User: What is the target, and where does this antibody Fv sit on it?
Target: MIPPWGPTVGGPYIKRLTLTVSRPGGVRTVWLGCGPTSGTHPRGEEACALLIRAQGDPARVGPLSWAACPQRYDPVAASATGTWNGRPIRYQRTFSNQCELRAETGVIFSF
Starting Fv: VH: QVQLQESGPGLVAPSQSLSITCTVSGFSLTDYSVNWVRQPPGKGLEWLGMIADKGLTFYNSALKSRLSISKDNSKSQVFLKMNSLHTDDTARYYCARKRLTQLLYWGQGTTLTVSS VL: DIVLTQSPASLSASVGETVTITCRASGNIDYRLAWYQQKQGKSPQLLVYYAYRLLDGVPSRFSGSGSGTQYSLKINSLQPDDFGSYYCQHGEAFTWTFGGGTKLEIK

Structure prediction before any mutation:
């Protein structure tokens, strides 16, 4: 018997992150569950594919390409908190702009 | 092709001011930041500061009181100014452009000697 | 501010040997570490970015590794062209720092 609110063993809830992007104009937050994909992320399937390869750690994703970003100063902060297969996840970083954020983390923070 | 080239006075007396010019090509200063790095003879690299696309500047805190970085976008030139020079400021001065968080494109550097 | 402590400061080795240079950060930098090579009289050249990734054209005998505060550059089968100085570097959006350097000399 698997209770719907207690997913600590083998359930999809053990891969769950709250993702936040902070800009001068405001803060946007989504949540994302993986295996299976769930939550409010607009590109949740793609974000989960990246996170599964990175074992839930956004710092292990990138950079996905040696991107030639325009280097506009338009700072953005990204954070991820939650649980991945019983491990706590804590990620926080500020980038010079959205292009550099995307180059290092893919679509994980594209919301 | 991205290129950067430094030019400066070569020799300056102590207590005077330094002005070094970085001339860039292959990219626009309205789209990219430029960094300054120096290297004293026989010693390591030291980041001095940067100027962002919109003109905002960031400096090495140890040198901030003596540094000024500015630019002329239309001339594709970035300027490093340093005042109150002393002999410890003798170094090779580089300008460089980043790609992501690394300095990929470097000028050849120009040597400044501060000597009586 | 992050401080990078690089060791050793100098190293003598023969062609064909394998060497390892280390870089310790004063706090967690989450793989945001680069390695540069500088030959005498030349500008620094990027070898490795994001701790592990080789820049295109860099020979595969170079490799970067590490996590958290501890990072290494390994050079297998040293070639004559590999002798020179090596620097680690950490950069954030607004601040940049270099390690003190390692001079690699022919034994």
């Amino acid at each position: 018997m698997i209770p719907p609110w207690g997913p600590t063993v083998g359930g999809p809830y053990i891969k769950r992150l709250t993702l936040t992007v902070s800009r001068p104009g405001g803060v946007r937050t989504v949540w994302l569950g993986c295996g299976p994909t769930s939550g409010t992320h607009p590109r949740g399937e793609e974000a989960c594919a990246l996170l599964i390869r990175a074992q839930g750690d956004p710092a292990r994703v990138g950079p996905l390409s040696w991107a030639a970003c325009p280097q506009r100063y338009d700072p953005v902060a990204a954070s991820a908190t939650g649980t991945w297969n019983g491990r706590p996840i804590r990620y926080q970083r500020t980038f010079s702009n959205q292009c550099e954020l995307r180059a290092e983390t893919g679509v994980i923070f594209s919301f | 092709q991205v290129q950067l080239q430094e030019s400066g006075p070569g020799l300056v007396a102590p207590s005077q001011s330094l002005s070094i010019t970085c001339t860039v090509s292959g990219f626009s200063l309205t789209d990219y930041s430029v960094n300054w790095v120096r290297q004293p003879p026989g010693k390591g690299l030291e980041w001095l500061g940067m100027i962002a696309d919109k003109g905002l500047t960031f400096y090495n805190s140890a040198l901030k009181s003596r540094l000024s970085i500015s630019k002329d976008n239309s001339k594709s030139q970035v300027f490093l100014k340093m005042n109150s020079l002393h002999t410890d400021d003798t170094a090779r001065y580089y300008c460089a452009r980043k790609r992501l968080t690394q300095l990929l494109y470097w000028g050849q550097g120009t040597t400044l000697t501060v000597s009586s | 501010d992050i401080v990078l402590t690089q060791s050793p400061a100098s190293l003598s080795a023969s062609v064909g040997e394998t060497v390892t240079i280390t870089c310790r950060a004063s706090g967690n930098i989450d793989y945001r570490l680069a390695w540069y090579q500088q030959k005498q009289g030349k500008s620094p050249q990027l070898l490795v970015y994001y701790a592990y990734r080789l820049l295109d054209g860099v020979p595969s005998r170079f490799s970067g590794s590490g996590s958290g505060t501890q990072y290494s550059l390994k050079i297998n089968s040293l070639q004559p062209d590999d002798f020179g100085s090596y620097y680690c570097q950490h950069g954030e959006a607004f601040t940049w720092t270099f390690g003190g350097g390692t001079k690699l000399e022919i034994k």

Advisor: It is an SSI family serine proteinase inhibitor from Streptosporangium, possibly a single domain of it. The site spans a largely looped stretch from Asp57 to Tyr73, a strand around Arg93 and a helix bearing Glu100 and Glu104. Every complex here is modelled, so structures and outcomes alike are predictions rather than measurements.

H: and L: mark the binder's heavy and light chains, each numbered sequentially; unprefixed residues are the target's. Each candidate is compared with the template, the best design so far.

User: Is H:Asp53 to Tyr with H:Lys98 to Leu predicted to strengthen or weaken binding?

Advisor: To weaken it greatly, leaving no reliable pose. In the template, H:Asp53 lies against Arg72 and hydrogen-bonds to the Tyr73 backbone, while H:Lys98 bonds to Gln71 and pairs with Glu100. Either loss could matter.

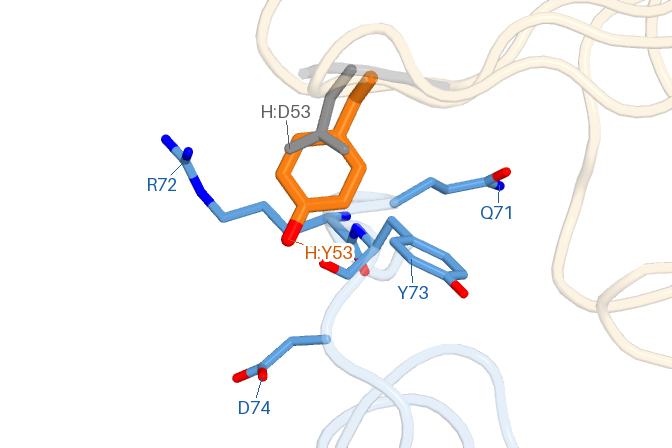
H:Asp53 to Tyr overlaid on the template pose near Gln71, Arg72 and Tyr73, with the old side chain gray, the new orange and target residues blue. Each close-up shows one of several predicted models, with close polar atoms joined by dashes; the text follows the consensus of the predictions, so the two can differ.

User: Would you expect H:Lys98 to Arg to destabilise the complex?

Advisor: No, it is likely stabilised, and this becomes the template. Arginine keeps the Glu100 salt bridge, and its backbone now bonds to Gln71, as does that of H:Ser33. This seemingly outweighs H:Ala52 leaving Tyr73.

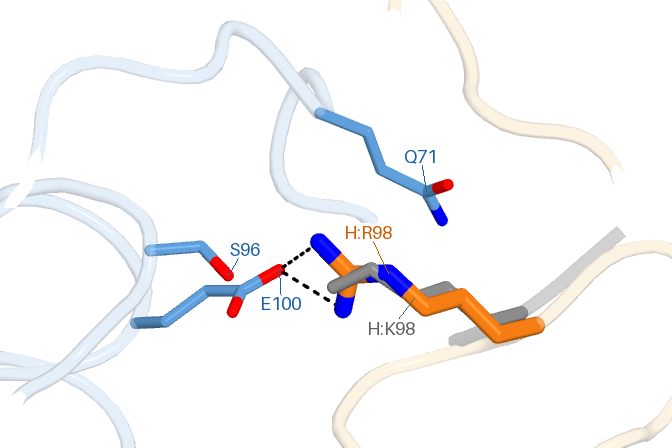
H:Lys98 to Arg beside Gln71, Ser96 and Glu100.

User: Does H:Tyr32 to Gly with H:Arg98 to Ile enhance predicted affinity?

Advisor: No, it is sharply diminished, and the pose becomes uncertain. Both original residues rest against Gln71. Glycine has no side chain to do so and isoleucine cannot pair with Glu100, though their effects are inseparable here.

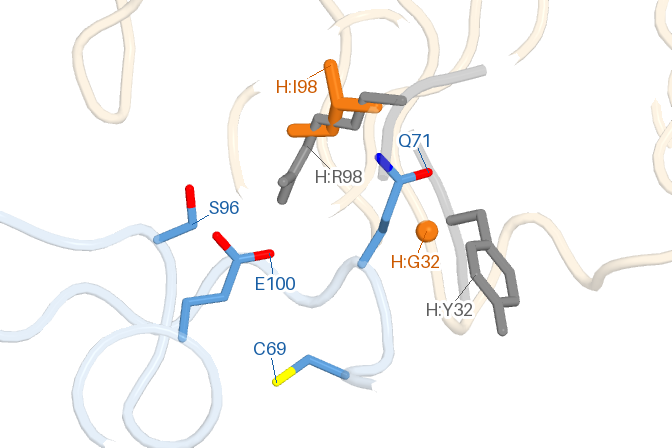
H:Tyr32 to Gly and H:Arg98 to Ile near Gln71 and Glu100.

User: Should H:Lys54 to Ile with L:Phe94 to Glu strengthen or weaken binding?

Advisor: It is predicted to strengthen it, so both mutations enter the template. H:Ile54 trades a bond to the Tyr73 backbone for nonpolar packing, L:Glu94 adds a hydrogen bond to that tyrosine, and H:Ala52 touches it again. Together they may suit its greasy ring and polar tip.

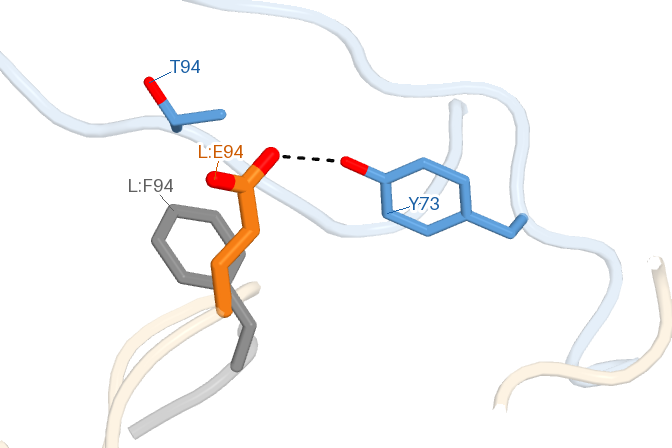
L:Phe94 to Glu beside Tyr73 and Thr94.

User: Would H:Arg98 to Lys with H:Arg99 to Gln destabilise the complex?

Advisor: Yes, likely. Lysine still pairs with Glu100, but H:Ser33 loses its bonds to Gln71. Glutamine stays against Trp66 and Ala68, shifting its hydrogen bond from the Trp66 backbone to that of Ala67.

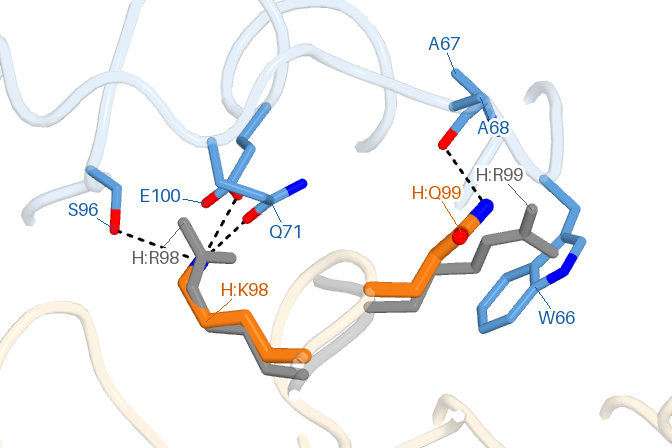
H:Arg98 to Lys and H:Arg99 to Gln near Trp66, Ala67, Gln71 and Glu100.

User: Does H:Arg99 to Gln alone enhance affinity?

Advisor: No, predicted affinity is diminished. Glutamine bonds to the Trp66 and Ala67 backbones, yet H:Ser33 and the H:Arg98 backbone let go of Gln71. The cost may therefore arise at neighbouring positions.

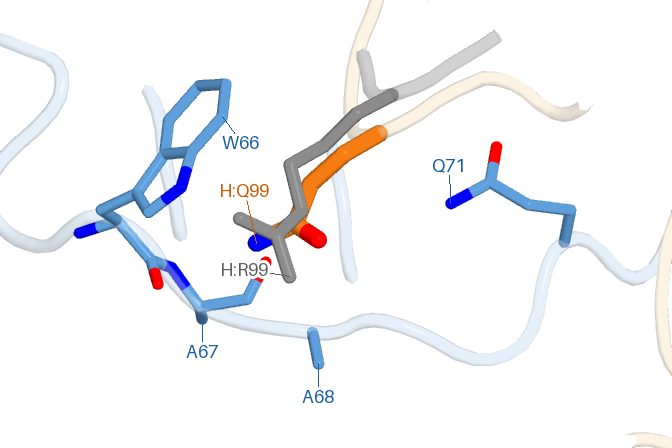
H:Arg99 to Gln beside Trp66, Ala67, Ala68 and Gln71.

User: Is H:Arg99 to Lys with L:Arg32 to Leu predicted to strengthen or weaken binding?

Advisor: To weaken it. Lysine keeps the Trp66 backbone bond but misses Ala68, and H:Leu104 leaves Trp66. L:Leu32 removes a positive charge beside Arg93, but any relief from repulsion is apparently insufficient.

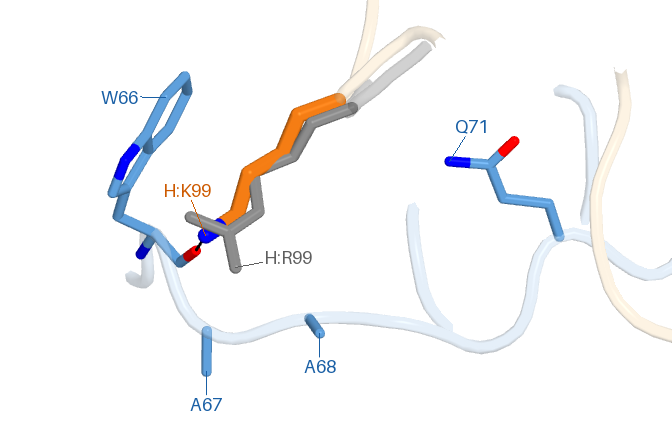
H:Arg99 to Lys beside Trp66 and Ala68.

User: Would you expect H:Asp53 to Tyr alone to destabilise the complex?

Advisor: Yes, severely: no dependable pose is predicted. A small acid probably suits the space beside positive Arg72 and the Tyr73 backbone better than a bulky ring. This mutation could account for the first candidate's result by itself.

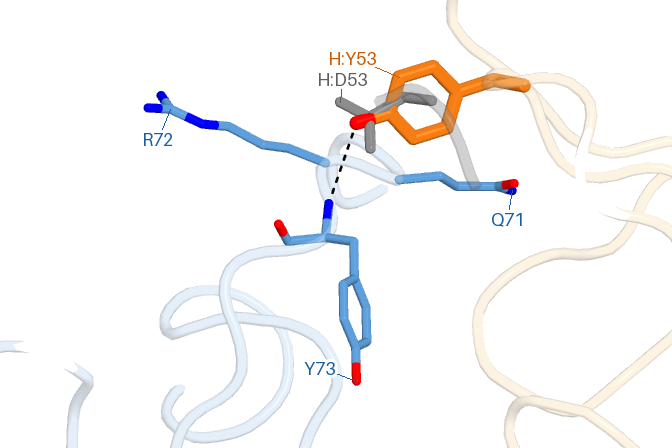
H:Asp53 to Tyr near Gln71, Arg72 and Tyr73.

User: Does H:Leu104 to Pro with L:Glu92 to Leu enhance predicted affinity?

Advisor: No, it falls steeply. L:Leu92 touches Arg93 but cannot keep the salt bridge, and L:Ala93 slips from Phe95 to Ser96. Proline still meets Trp66, though it may distort the heavy-chain loop.

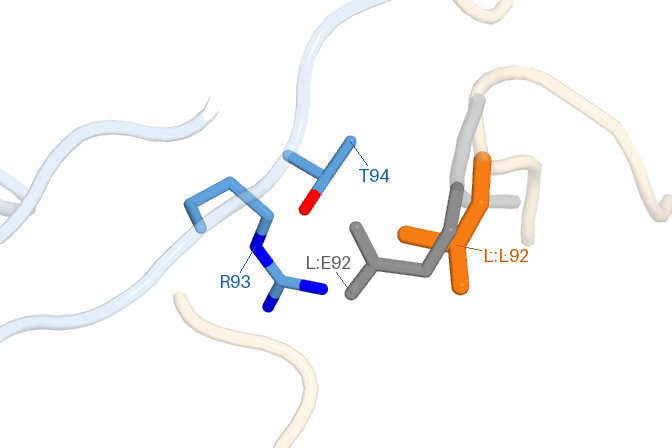
L:Glu92 to Leu beside Arg93 and Thr94.

User: Should L:Gly91 to Tyr strengthen or weaken binding?

Advisor: It is predicted to weaken it. Glycine only grazes Arg93, whereas tyrosine bonds to Ser96. However, H:Ser33 and the H:Arg98 backbone lose their bonds to Gln71, suggesting that the added bulk displaces them.

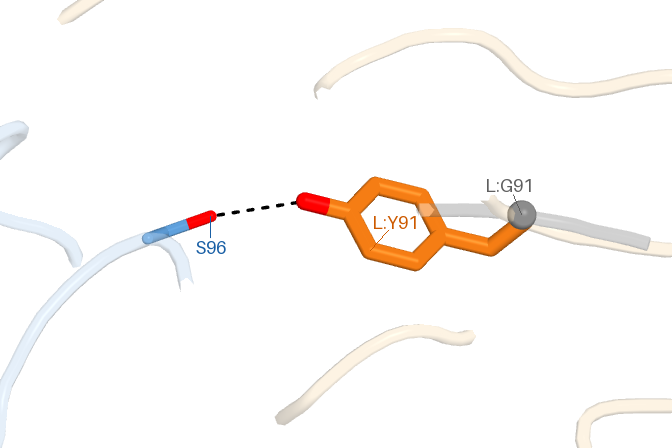
L:Gly91 to Tyr beside Ser96.

User: Would H:Arg99 to Gln with H:Leu104 to Asp destabilise the complex?

Advisor: Yes, likely by a wide margin. Glutamine bonds to the Ala67 backbone instead of that of Trp66, and the same Gln71 bonds disappear. Aspartate puts a charge against Trp66, which may explain the larger drop than with glutamine alone.

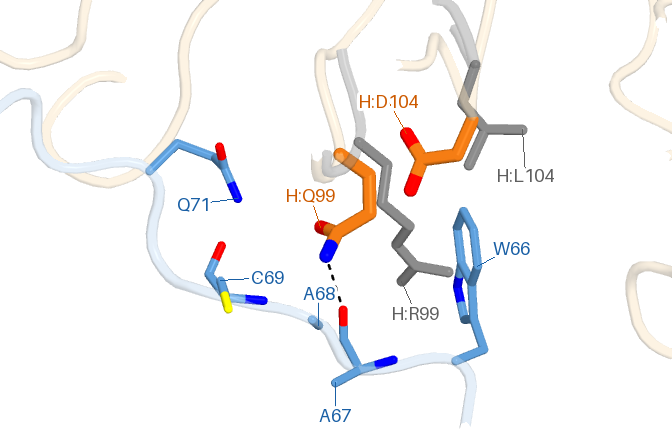
H:Arg99 to Gln and H:Leu104 to Asp near Trp66, Ala67 and Gln71.

User: Does L:Tyr52 to Arg with L:Ala93 to Val enhance affinity?

Advisor: Yes, in the prediction, and both join the template. Valine extends alanine's packing on Thr94 and Phe95 to Tyr73 and Ser96, while the L:Ile29 backbone gains a bond to Arg93. Position L:52, previously without steady contact, now puts a like charge near Arg60. Valine looks the likelier contributor, but is not tested alone.

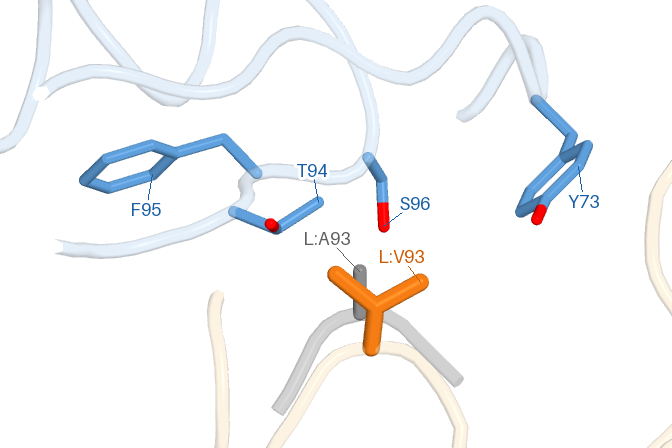
L:Ala93 to Val among Tyr73, Thr94, Phe95 and Ser96.

User: Is H:Ser33 to Thr with H:Arg99 to Gln predicted to strengthen or weaken binding?

Advisor: To weaken it. Serine bonds to Gln71 through both backbone and side chain; threonine bonds only to the Gln71 backbone, and the H:Arg98 backbone bond goes. Glutamine keeps Trp66 but loses its packing on Ala68.

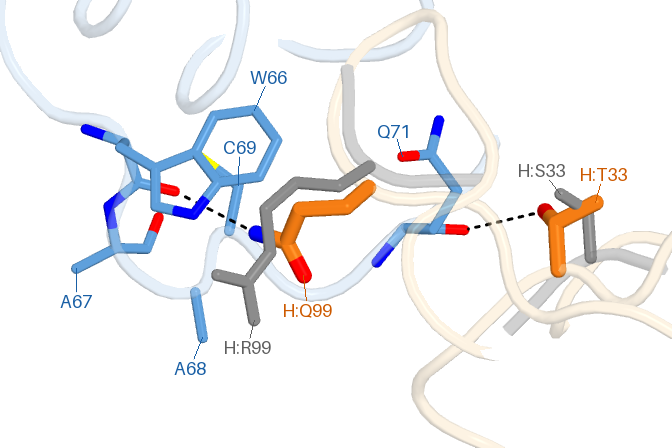
H:Ser33 to Thr and H:Arg99 to Gln near Trp66, Ala68 and Gln71.

User: Would you expect H:Tyr32 to Ser with H:Arg99 to His to destabilise the complex?

Advisor: No, stability likely stays about the same, and the template stands. Serine hardly reaches Gln71, and H:Leu100 and H:Gln102 leave Trp66. Histidine's retained bond to the Trp66 backbone and renewed contact from H:Leu104 may compensate.

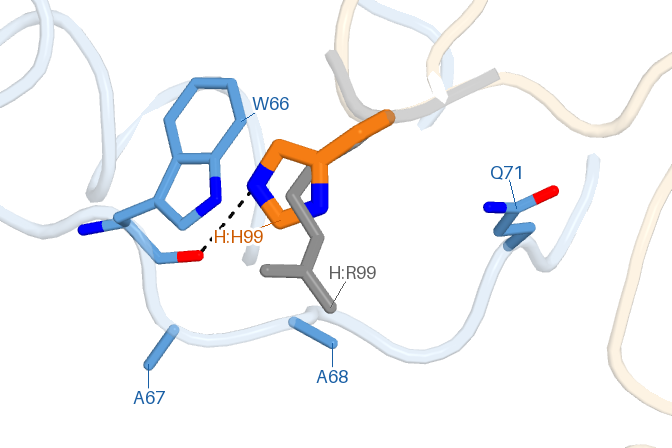
H:Arg99 to His beside Trp66 and Ala68.

User: Does H:Leu100 to Pro with L:Asn28 to Thr enhance predicted affinity?

Advisor: No, it is greatly diminished. Leucine spans Pro63, Trp66 and Glu100, while proline reaches only Glu100, and H:Ser33 releases Gln71. L:Thr28 gives up just a glancing contact with Arg93, so proline is the stronger suspect.

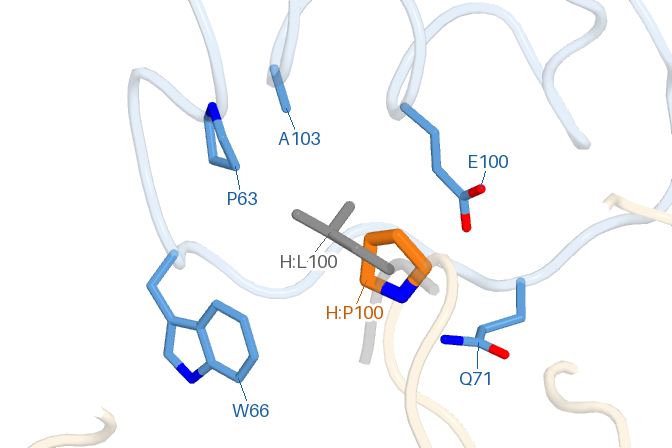
H:Leu100 to Pro near Pro63, Trp66 and Glu100.

User: Should H:Tyr32 to Asn with H:Arg99 to Gln strengthen or weaken binding?

Advisor: Neither; predicted binding is comparable, so the template stays. Asparagine still rests on Gln71, and glutamine keeps the Trp66 backbone bond, though L:Ile29 and L:Asp30 lose polar links to Arg93. Unlike in the earlier glutamine candidates, the Gln71 bonds survive, perhaps explaining the tolerance.

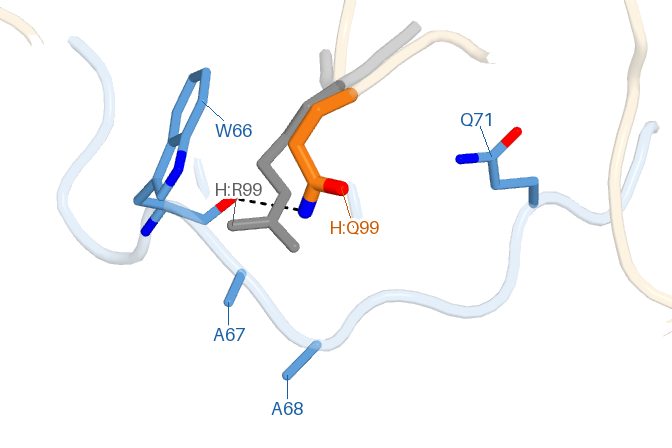
H:Arg99 to Gln near Trp66, Ala68 and Gln71.

User: Would H:Leu100 to Ile with L:Tyr50 to Gly destabilise the complex?

Advisor: Yes, likely. Isoleucine leaves Pro63 and Trp66, touching Glu100 and Glu104 instead. Glycine forfeits tyrosine's bond to the Ala59 backbone and its packing on Gly62 and Pro63. Both mutations uncover Pro63, a plausible cost.

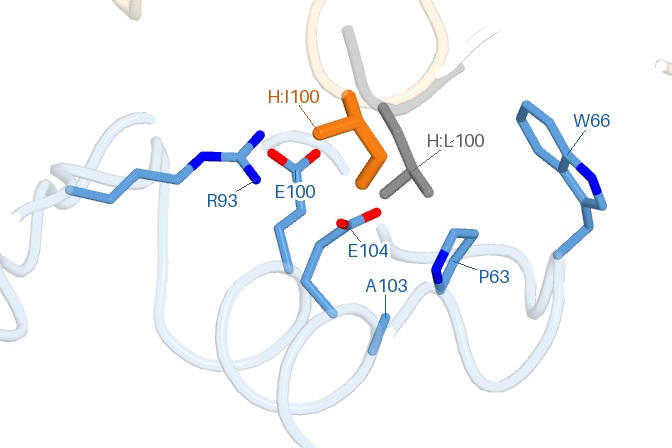
H:Leu100 to Ile near Pro63, Trp66, Glu100 and Glu104.

User: Which design is best overall, and what does this target want?

Advisor: The best carries H:Lys54 to Ile, H:Lys98 to Arg, L:Tyr52 to Arg, L:Ala93 to Val and L:Phe94 to Glu. It is predicted to bind far better than the start, with a confidently modelled interface.
Final Fv: VH: QVQLQESGPGLVAPSQSLSITCTVSGFSLTDYSVNWVRQPPGKGLEWLGMIADIGLTFYNSALKSRLSISKDNSKSQVFLKMNSLHTDDTARYYCARRRLTQLLYWGQGTTLTVSS VL: DIVLTQSPASLSASVGETVTITCRASGNIDYRLAWYQQKQGKSPQLLVYYARRLLDGVPSRFSGSGSGTQYSLKINSLQPDDFGSYYCQHGEVETWTFGGGTKLEIK

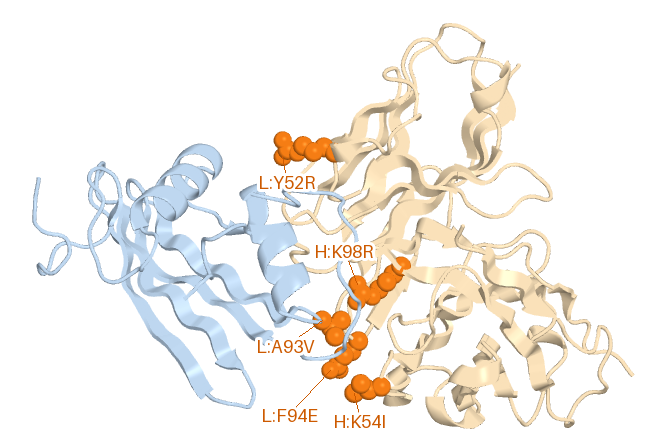
The final complex, with the target pale blue, the binder pale orange and side chains that differ from the start as orange spheres.

The predictions favor hydrogen bonds to Gln71 from H:Ser33 and H:Arg98, with the arginine also pairing with Glu100, and a small acid at H:53 beside Arg72. They favor nonpolar contact with Tyr73 from H:Ile54 and L:Val93, and covering Pro63 and Trp66 with H:Leu100 and L:Tyr50. An acid at L:92 complements Arg93. Several of these preferences rest on paired mutations. Arginine is the safest choice at H:99, although histidine or glutamine is tolerated alongside a smaller polar residue at H:32.

The predictions argue against bulky rings at H:53 and L:91 and, less cleanly, against nonpolar residues at H:98, proline at H:100, and proline or an acid at H:104. New contacts elsewhere do not appear to repay loosening the hold on Gln71.